# Designing a nanobody against the putative HNH nuclease YajD

Target, the putative HNH nuclease YajD from Bacillota: MAIKKQCSKIGCKNLIPRNQKPPYCKEHINEFKQLTSRNRQIQKDEYDEFYSSTPWKKMRAYILSKHNYMCAECKERGELQFADTVHHKQPIREPEGWELRLVESNLVPLCRSCHNKAHREKGGNYNG

Starting nanobody, numbered sequentially rather than by an antibody scheme: QVQLVESGGGLVQPGGSLRLSCAASGFTFSNNVMGWFRQDPGKEREFVAALLVDVGAAAYADSVKGRFTISRDNAKNTLYLQMNNPKPEDTAVYYCARSRRGSWRLRPESYEYWGQGTQVTVSS

Predicted starting complex, target first:
């Protein structure tokens, strides 16, 4: 018989299996799921707000203009191709990247192919 | 059916200006890169300027940036190259071209339709 532990809701006396995750009984598991879902939605709204914001649109336009609207990685290889997006080197979903979200040194114009490659190699950027 | 016809070439003095036109037919400006290229005899075609039509973004070769301007007139279905302050090294045959659908590359191999070319000569 598995050792049991108390539900993690403050004041709850219900017992659950020791290794259960999430550590909430049936009475409280839905409350936890609702809170987690709200937290994900709040974070998603913040990133959507950033990418539609005037400061971002101005910085994106500046970066593209400065690089002659060309993909920076293609240019390093001696190839000329229009950029599709402005990529965050440090992802904005991470605390360090969030602080650098409008910093020029954290931004690089990339074509679709190079942007997709950067996502696969660096764990991704949720640039919408 | 796709046709590109350049015009406006000729003799120009250094420090002057010249505007090249490229009349397009058989397609609408959409989802394509339109470009200007130039070629000296015995050499490969060289990128001059390109327009990502749907976005309105323009790119220029370093040798012409600040002097040449690419633009379009949708009502006339015409692409332009405004050549300000031309130099003798700008002497060449200039070609208008349209990329393969969906290609944003600026090298000549990515272009499937070409005009006949128009000669620009910058006097010394």
């Amino acid at each position: 018989m598995a050792i049991k532990k108390q539900c993690s809701k403050i004041g709850c006396k219900n017992l659950i299996p020791r290794n259960q995750k999430p550590p909430y009984c049936k009475e409280h598991i839905n409350e936890f799921k609702q809170l987690t879902s709200r937290n994900r939605q709040i974070q998603k709204d913040e990133y959507d707000e950033f990418y539609s914001s005037t400061p971002w649109k101005k910085m994106r336009a500046y970066i593209l203009s400065k690089h002659n609207y060309m993909c920076a990685e293609c240019k390093e290889r001696g190839e000329l191709q229009f950029a599709d997006t402005v990529h965050h080197k440090q992802p904005i979903r991470e605390p360090e990247g969030w602080e650098l979200r409008l910093v020029e040194s954290n931004l690089v114009p990339l074509c679709r192919s190079c942007h997709n490659k950067a996502h696969r190699e660096k764990g991704g950027n949720y640039n919408g | 059916q796709v046709q590109l016809v350049e015009s406006g070439g000729g003799l120009v003095q250094p420090g002057g200006s010249l505007r090249l036109s490229c009349a397009a037919s058989g397609f609408t400006f959409s989802n394509n890169v339109m470009g200007w290229f130039r070629q000296d005899p015995g050499k490969e075609r060289e990128f001059v300027a390109a327009l990502l039509v749907d976005v309105g973004a323009a790119a220029y070769a370093d040798s012409v940036k600040g002097r040449f301007t690419i633009s379009r007139d949708n009502a006339k279905n015409t692409l332009y190259l405004q050549m300000n302050n031309p130099k003798p090294e700008d002497t060449a045959v200039y070609y208008c071209a349209r990329s393969r659908r969906g290609s944003w590359r600026l090298r000549p191999e990515s272009y499937e339709y070409w005009g006949q070319g128009t000669q620009v000569t910058v006097s010394s």

All structures and binding changes here are computed predictions, not measurements.

## Trial 1

Changing the nanobody's A to G at position 50, L to W at position 51 and W to I at position 104 makes for a worse predicted binder. Originally, A50 in CDR2 rests against the target's F82, and L51 grazes it. W104 in CDR3 covers target F82, A83 and D84 and makes a backbone hydrogen bond with F82. The variant cannot be placed reliably, so lost packing around F82 is only a possible explanation. The starting design stays.

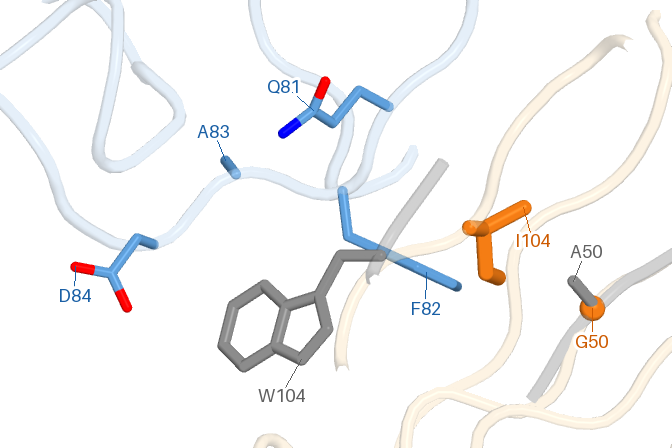
W to I at position 104 and A to G at position 50, overlaid on the earlier pose near target Q81 to D84, with old side chains gray, new ones orange and target residues blue. These views use one predicted model apiece and draw its polar contacts as dashes; the text goes by what most predictions agree on, which may be fewer bonds.

## Trial 2

With L to V at position 51, A to T at position 57 and A to R at position 59, predicted affinity falls. The two CDR2 alanines lie directly on the target, A57 against Y69 and A59 against M70 and F82. A long, charged arginine may suit that nonpolar patch poorly, but there is no dependable pose to check. The edits are dropped.

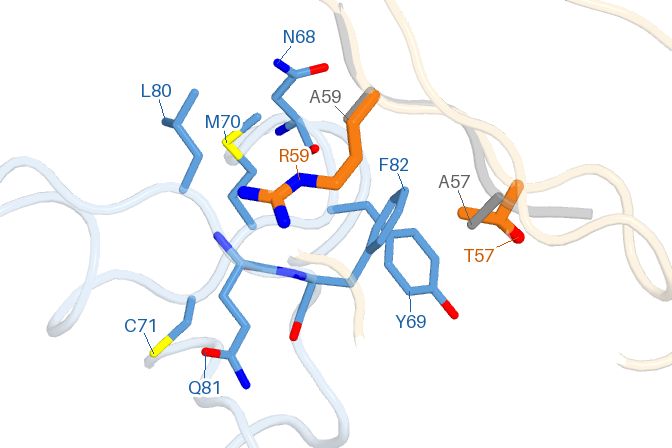
A to R at position 59 and A to T at position 57, overlaid on the earlier pose near target Y69, M70 and F82.

## Trial 3

With P to V at position 108, the modelled complex seems more tightly bound. Neither residue makes a steady target contact, but the backbone of the binder's A58 gains a hydrogen bond to target N68. Removing proline's constraint may let CDR3 settle differently and adjust how the whole nanobody sits. This becomes the best design so far.

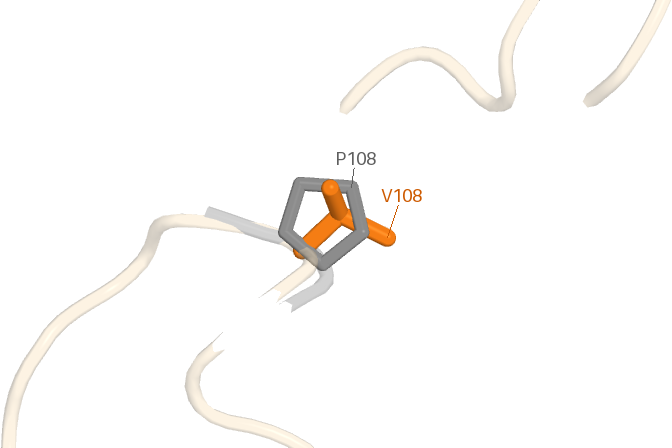
P to V at position 108, with the old binder overlaid on the new pose and no target residue close enough to draw.

## Trial 4

After N to Y at position 32, V to I at position 33 and W to R at position 104, predicted engagement with the target remains about steady. In CDR1, position 32 makes no lasting contact either way, and I33 meets target F82 as valine did. R104 covers the same F82 to D84 stretch as tryptophan, probably using the nonpolar stem of its side chain. Its backbone hydrogen bond goes to F82, whereas W104's now goes to Q81, and it adds a bond to the A83 backbone. With no net gain, the edits are left behind.

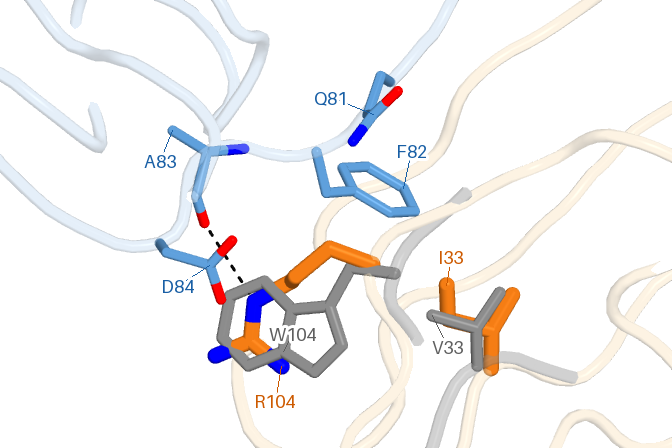
W to R at position 104 and V to I at position 33, beside target Q81 to D84.

## Trial 5

Changing L to F at position 51, L to Y at position 52 and L to I at position 106 makes for a far worse predicted binder. L51 is marginal to the interface, but L52 lies against target Y69 and F82, and L106 against L80, Q81 and F82. The replacements are bulkier or differently branched and might disturb that fit, though the variant has no reliable pose. The leucines stay.

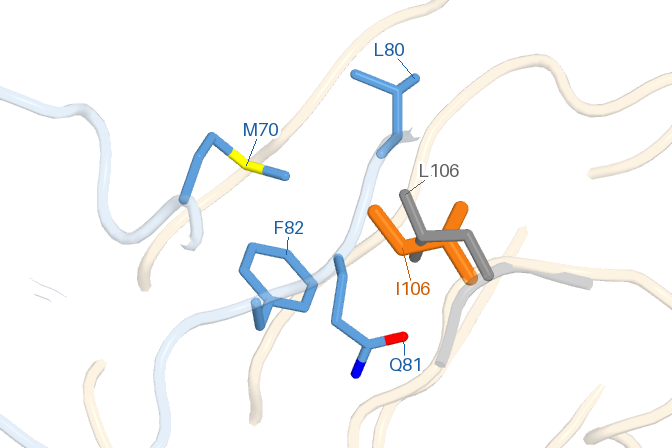
L to I at position 106, near target M70, L80, Q81 and F82.

## Trial 6

With V to I at position 33, A to G at position 50 and W to R at position 104, predicted affinity improves. I33 still packs against target F82, position 50 only brushes it before and after, and the binder's L106 loses contact with Q81. R104 pairs its backbone with F82 and now forms a salt bridge with target D84, which tryptophan cannot do.

Trial 4 shared two of these edits without that bridge or any gain, so the difference lies in adding G50, leaving out Y32, or both. Glycine may give the interface room to settle. All three edits carry forward.

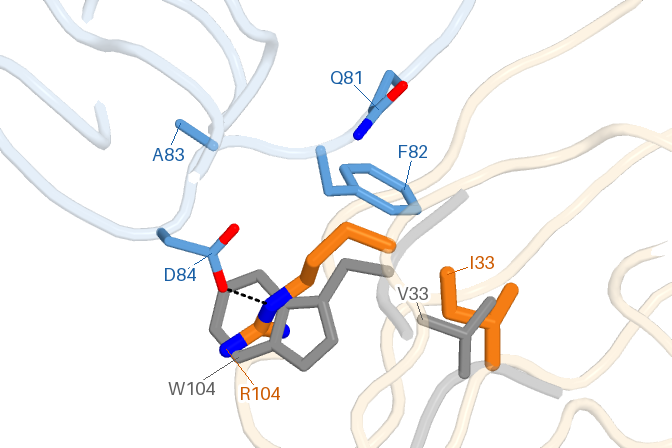
W to R at position 104 and V to I at position 33, with target Q81, F82, A83 and D84.

## Trial 7

With A to I at position 57 and L to F at position 106, the modelled complex seems much more loosely bound. Both edits add bulk where the binder already meets the target, A57 at Y69 and L106 at L80 and F82. Crowding is plausible, but the pose is too uncertain to show it. Neither edit is kept.

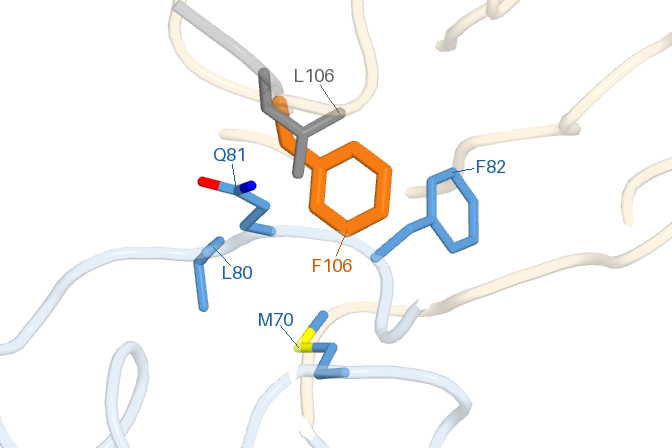
L to F at position 106, near target M70, L80, Q81 and F82.

## Trial 8

After R to N at position 105 and L to N at position 106, predicted engagement fades. N105 preserves arginine's packing and hydrogen bond with target Q81. N106 makes a hydrogen bond to the target's L80 backbone but gives up leucine's packing on L80 and F82. That looks like the costly exchange, since a small amide is a poor substitute for leucine against nonpolar side chains. The best design so far stands.

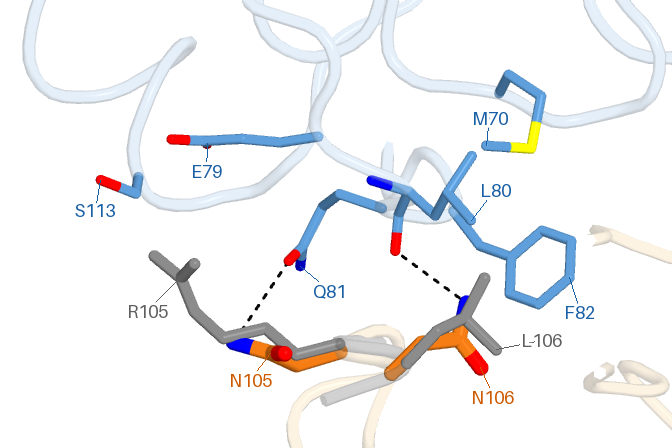
R to N at position 105 and L to N at position 106, beside target E79 to F82.

## Trial 9

Changing S to T at position 30, D to S at position 54 and S to N at position 99 makes for a better predicted binder. These positions, one in each CDR, have no steady target contact before or after, so their contacts do not explain the gain. The three are carried forward together.

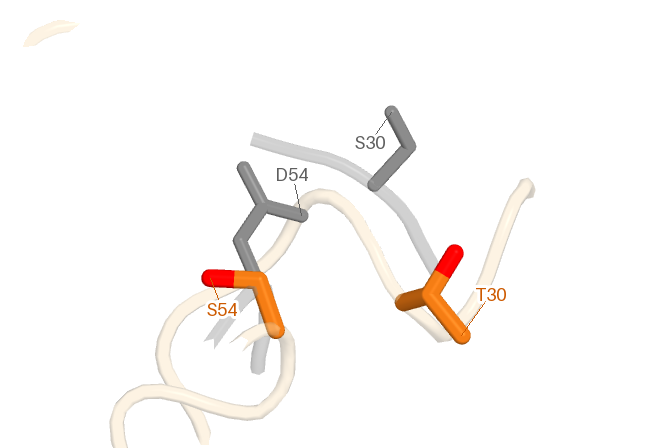
S to T at position 30 and D to S at position 54, with no target residue close enough to draw.

## Trial 10

With I to V at position 33, A to V at position 59 and L to F at position 106, predicted affinity drops sharply. V33 stays on target F82, V59 reaches L80 as well as M70, and F106 adds Q81 to its contacts with L80 and F82. However, the backbone hydrogen bond that L106 makes with L80 in the best design so far disappears, and the binder's R105 comes close to target R77. The extra packing probably cannot pay for a lost bond and two neighboring positive charges. The edits are discarded.

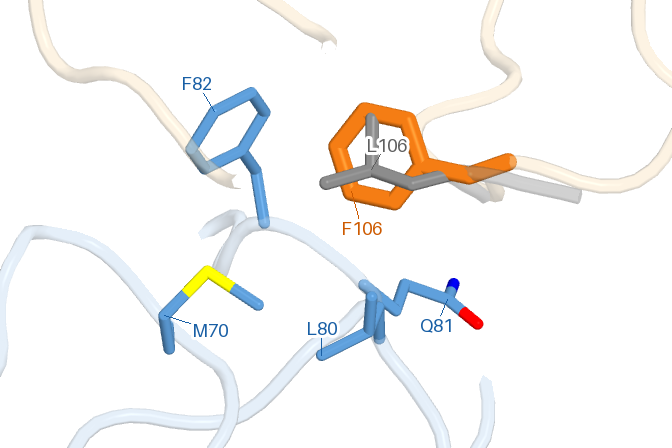
L to F at position 106, with target M70, L80, Q81 and F82.

## Trial 11

With I to V at position 33, L to Y at position 52 and L to I at position 106, the modelled complex seems far looser. Each new side chain touches the same target residues as the old one, but the hydrogen bonds change. Position 106 loses its backbone bond with target L80, and R104 trades a bond to the A83 backbone for one from its own backbone to Q81. Isoleucine branches closer to the main chain than leucine, which may shift CDR3 against the target. Nothing is kept.

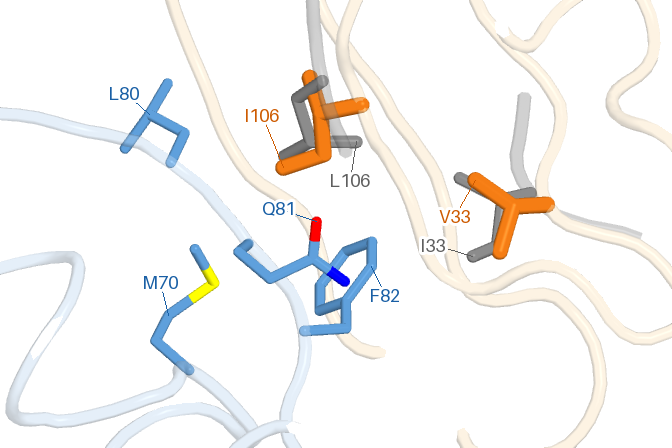
L to I at position 106 and I to V at position 33, near target M70, L80, Q81 and F82.

## Trial 12

After G to T at position 50 and L to V at position 106, predicted engagement weakens. T50 presses on target F82 where glycine only skimmed it, and V106 still meets L80 and F82. Yet the backbone bond with L80 goes again, as does R104's bond to A83. Nonpolar contact alone seems insufficient to hold this loop in place. G50 and L106 remain.

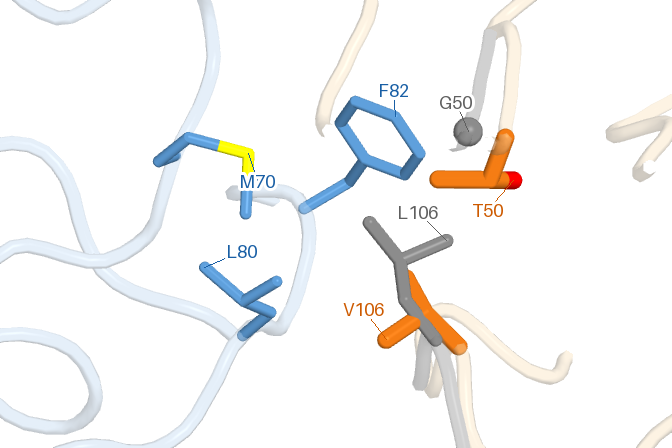
L to V at position 106 and G to T at position 50, near target M70, L80 and F82.

## Trial 13

Changing G to F at position 50, A to G at position 57 and R to K at position 105 makes for a much worse predicted binder. These edits put a large ring where glycine sat close to target F82, remove the methyl group facing Y69, and alter the side chain lying on Q81. The ring is a natural suspect, but without a trustworthy pose the effects cannot be separated. All three are dropped.

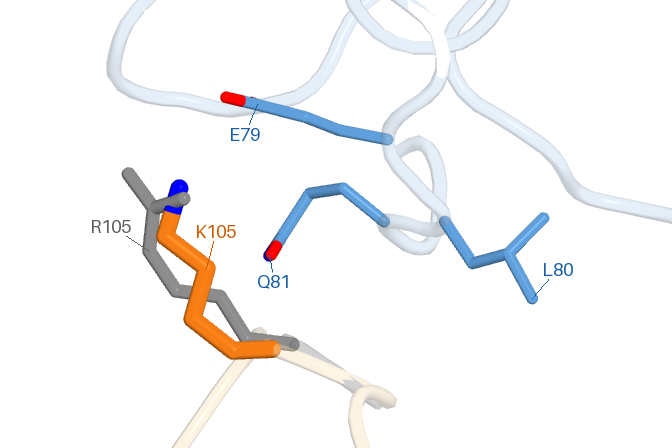
R to K at position 105, beside target E79, L80 and Q81.

## Trial 14

With I to D at position 33, A to G at position 57 and R to N at position 104, predicted affinity is greatly reduced. No reliable pose emerges, though chemistry suggests why. Aspartate puts a charge where isoleucine packed on target F82, glycine offers Y69 no side chain, and asparagine cannot form a salt bridge with D84. The best design so far is unchanged.

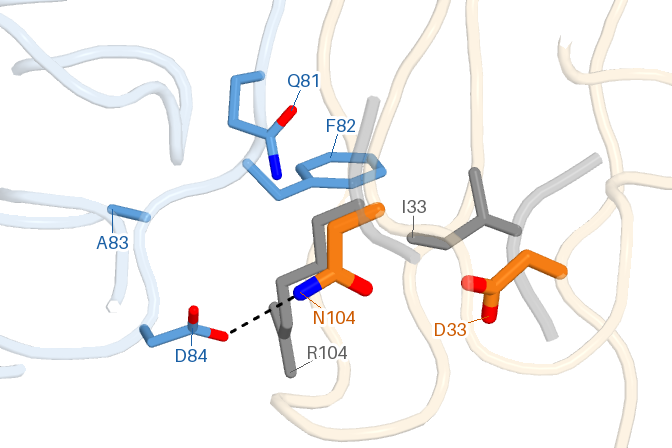
R to N at position 104 and I to D at position 33, near target Q81 to D84.

## Trial 15

With V to G at position 55, R to W at position 104 and E to D at position 112, the modelled complex seems much less tightly bound. The binder's E112 has no steady target contact, but V55 packs on target Y69 and R104 pairs with D84. Tryptophan was tolerated earlier, so losing the valine may matter alongside losing the charge, although the variant cannot be placed with confidence. The edits are set aside.

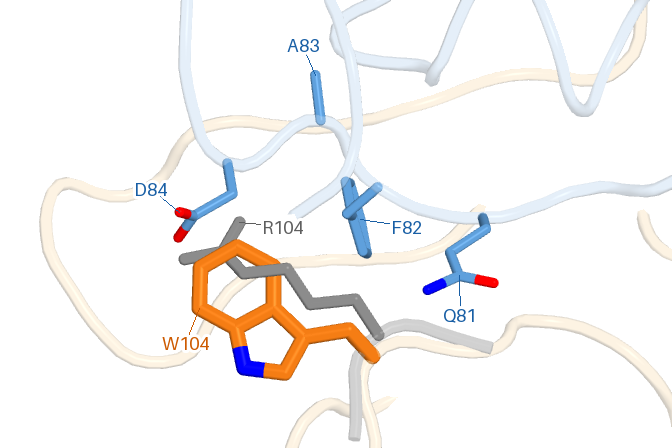
R to W at position 104, near target Q81 to D84.

## Trial 16

After G to A at position 50, R to Y at position 104 and Y to F at position 111, predicted engagement declines. Position 50 still just grazes target F82, and position 111 makes no steady contact. Y104 keeps the packing and backbone bond with F82 but loses both the A83 hydrogen bond and the D84 salt bridge. This suggests that arginine's polar tip offers something an aromatic ring does not. None of the edits is retained.

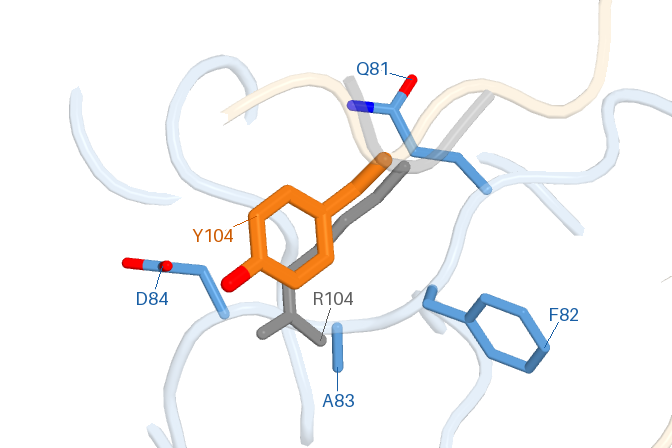
R to Y at position 104, beside target Q81 to D84.

## Trial 17

Changing L to F at position 51, L to Y at position 52 and L to F at position 106 makes for a far poorer predicted binder. F51 remains marginal, Y52 keeps target Y69 and F82, and the binder's A57 gains contact with F82. F106 packs on L80 and F82 but again lacks the backbone bond with L80. That recurring loss may contribute, though Y52 has also appeared only in much weaker predictions. The leucines are kept.

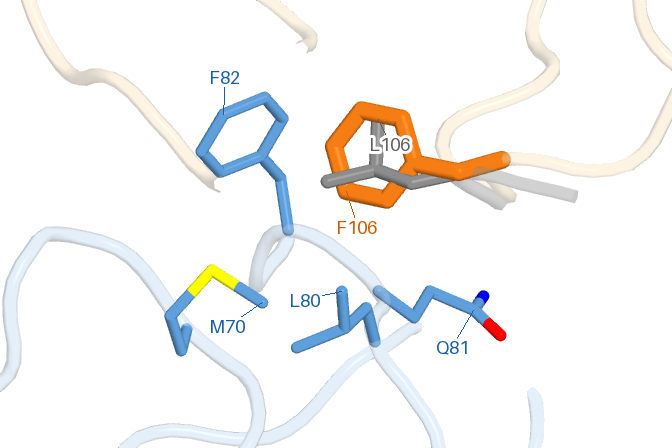
L to F at position 106, near target M70, L80, Q81 and F82.

## Trial 18

With S to D at position 103 and R to V at position 107, predicted affinity rises. These positions flank the binding segment of CDR3, and neither touches the target steadily before or after. Both edits make the loop less positive, which might suit a target rich in lysine and arginine, but no contact confirms this. Both are kept.

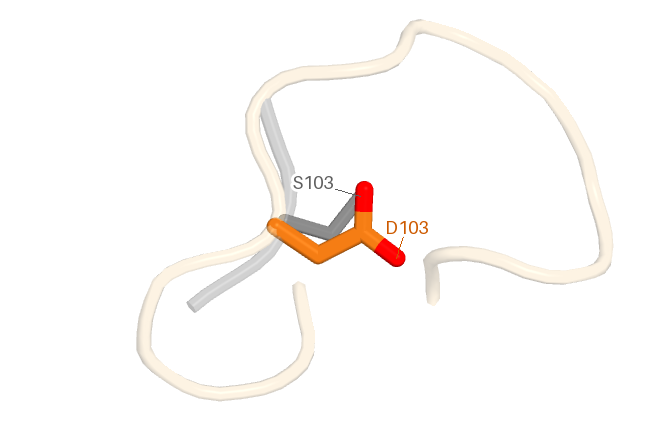
S to D at position 103, with no target residue close enough to draw.

## What this target wants from a binder

The best design overall combines the edits of trials 3, 6, 9 and 18: QVQLVESGGGLVQPGGSLRLSCAASGFTFTNNIMGWFRQDPGKEREFVAGLLVSVGAAAYADSVKGRFTISRDNAKNTLYLQMNNPKPEDTAVYYCARNRRGDRRLVVESYEYWGQGTQVTVSS

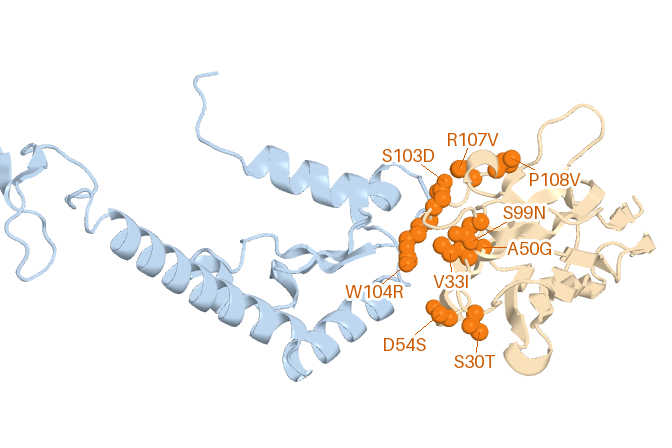
The whole final complex, with the target pale blue, the binder pale orange and side chains that differ from the start as orange spheres.

This design is predicted to bind far better than the starting nanobody, with moderate confidence in its interface. Most edits came in groups, so individual preferences are inferences.

The predictions favor nonpolar packing around the target's F82, supplied by the binder's I33, L52, L106 and the stem of R104. On the neighboring loop, binder L52, V55 and A57 meet target Y69, A59 meets M70, and the A58 backbone bonds to N68. Framework residue F47 packs against target L80.

In CDR3, they favor arginine at position 104, which pairs its backbone with target F82, hydrogen-bonds to A83 and forms a salt bridge with D84. R105 lies along target Q81. Position 106 appears to need leucine, which combines packing with a backbone bond to L80. Every variant with isoleucine, valine, phenylalanine or asparagine there was predicted to be weaker.

The predictions argue against bulkier residues at positions 50, 52, 57 and 59, charges on the nonpolar patch, and removing the side chains that meet Y69. They favor preserving this core and its backbone hydrogen bonds while exploring nearby loop positions, where several gains arose without direct contact with the target.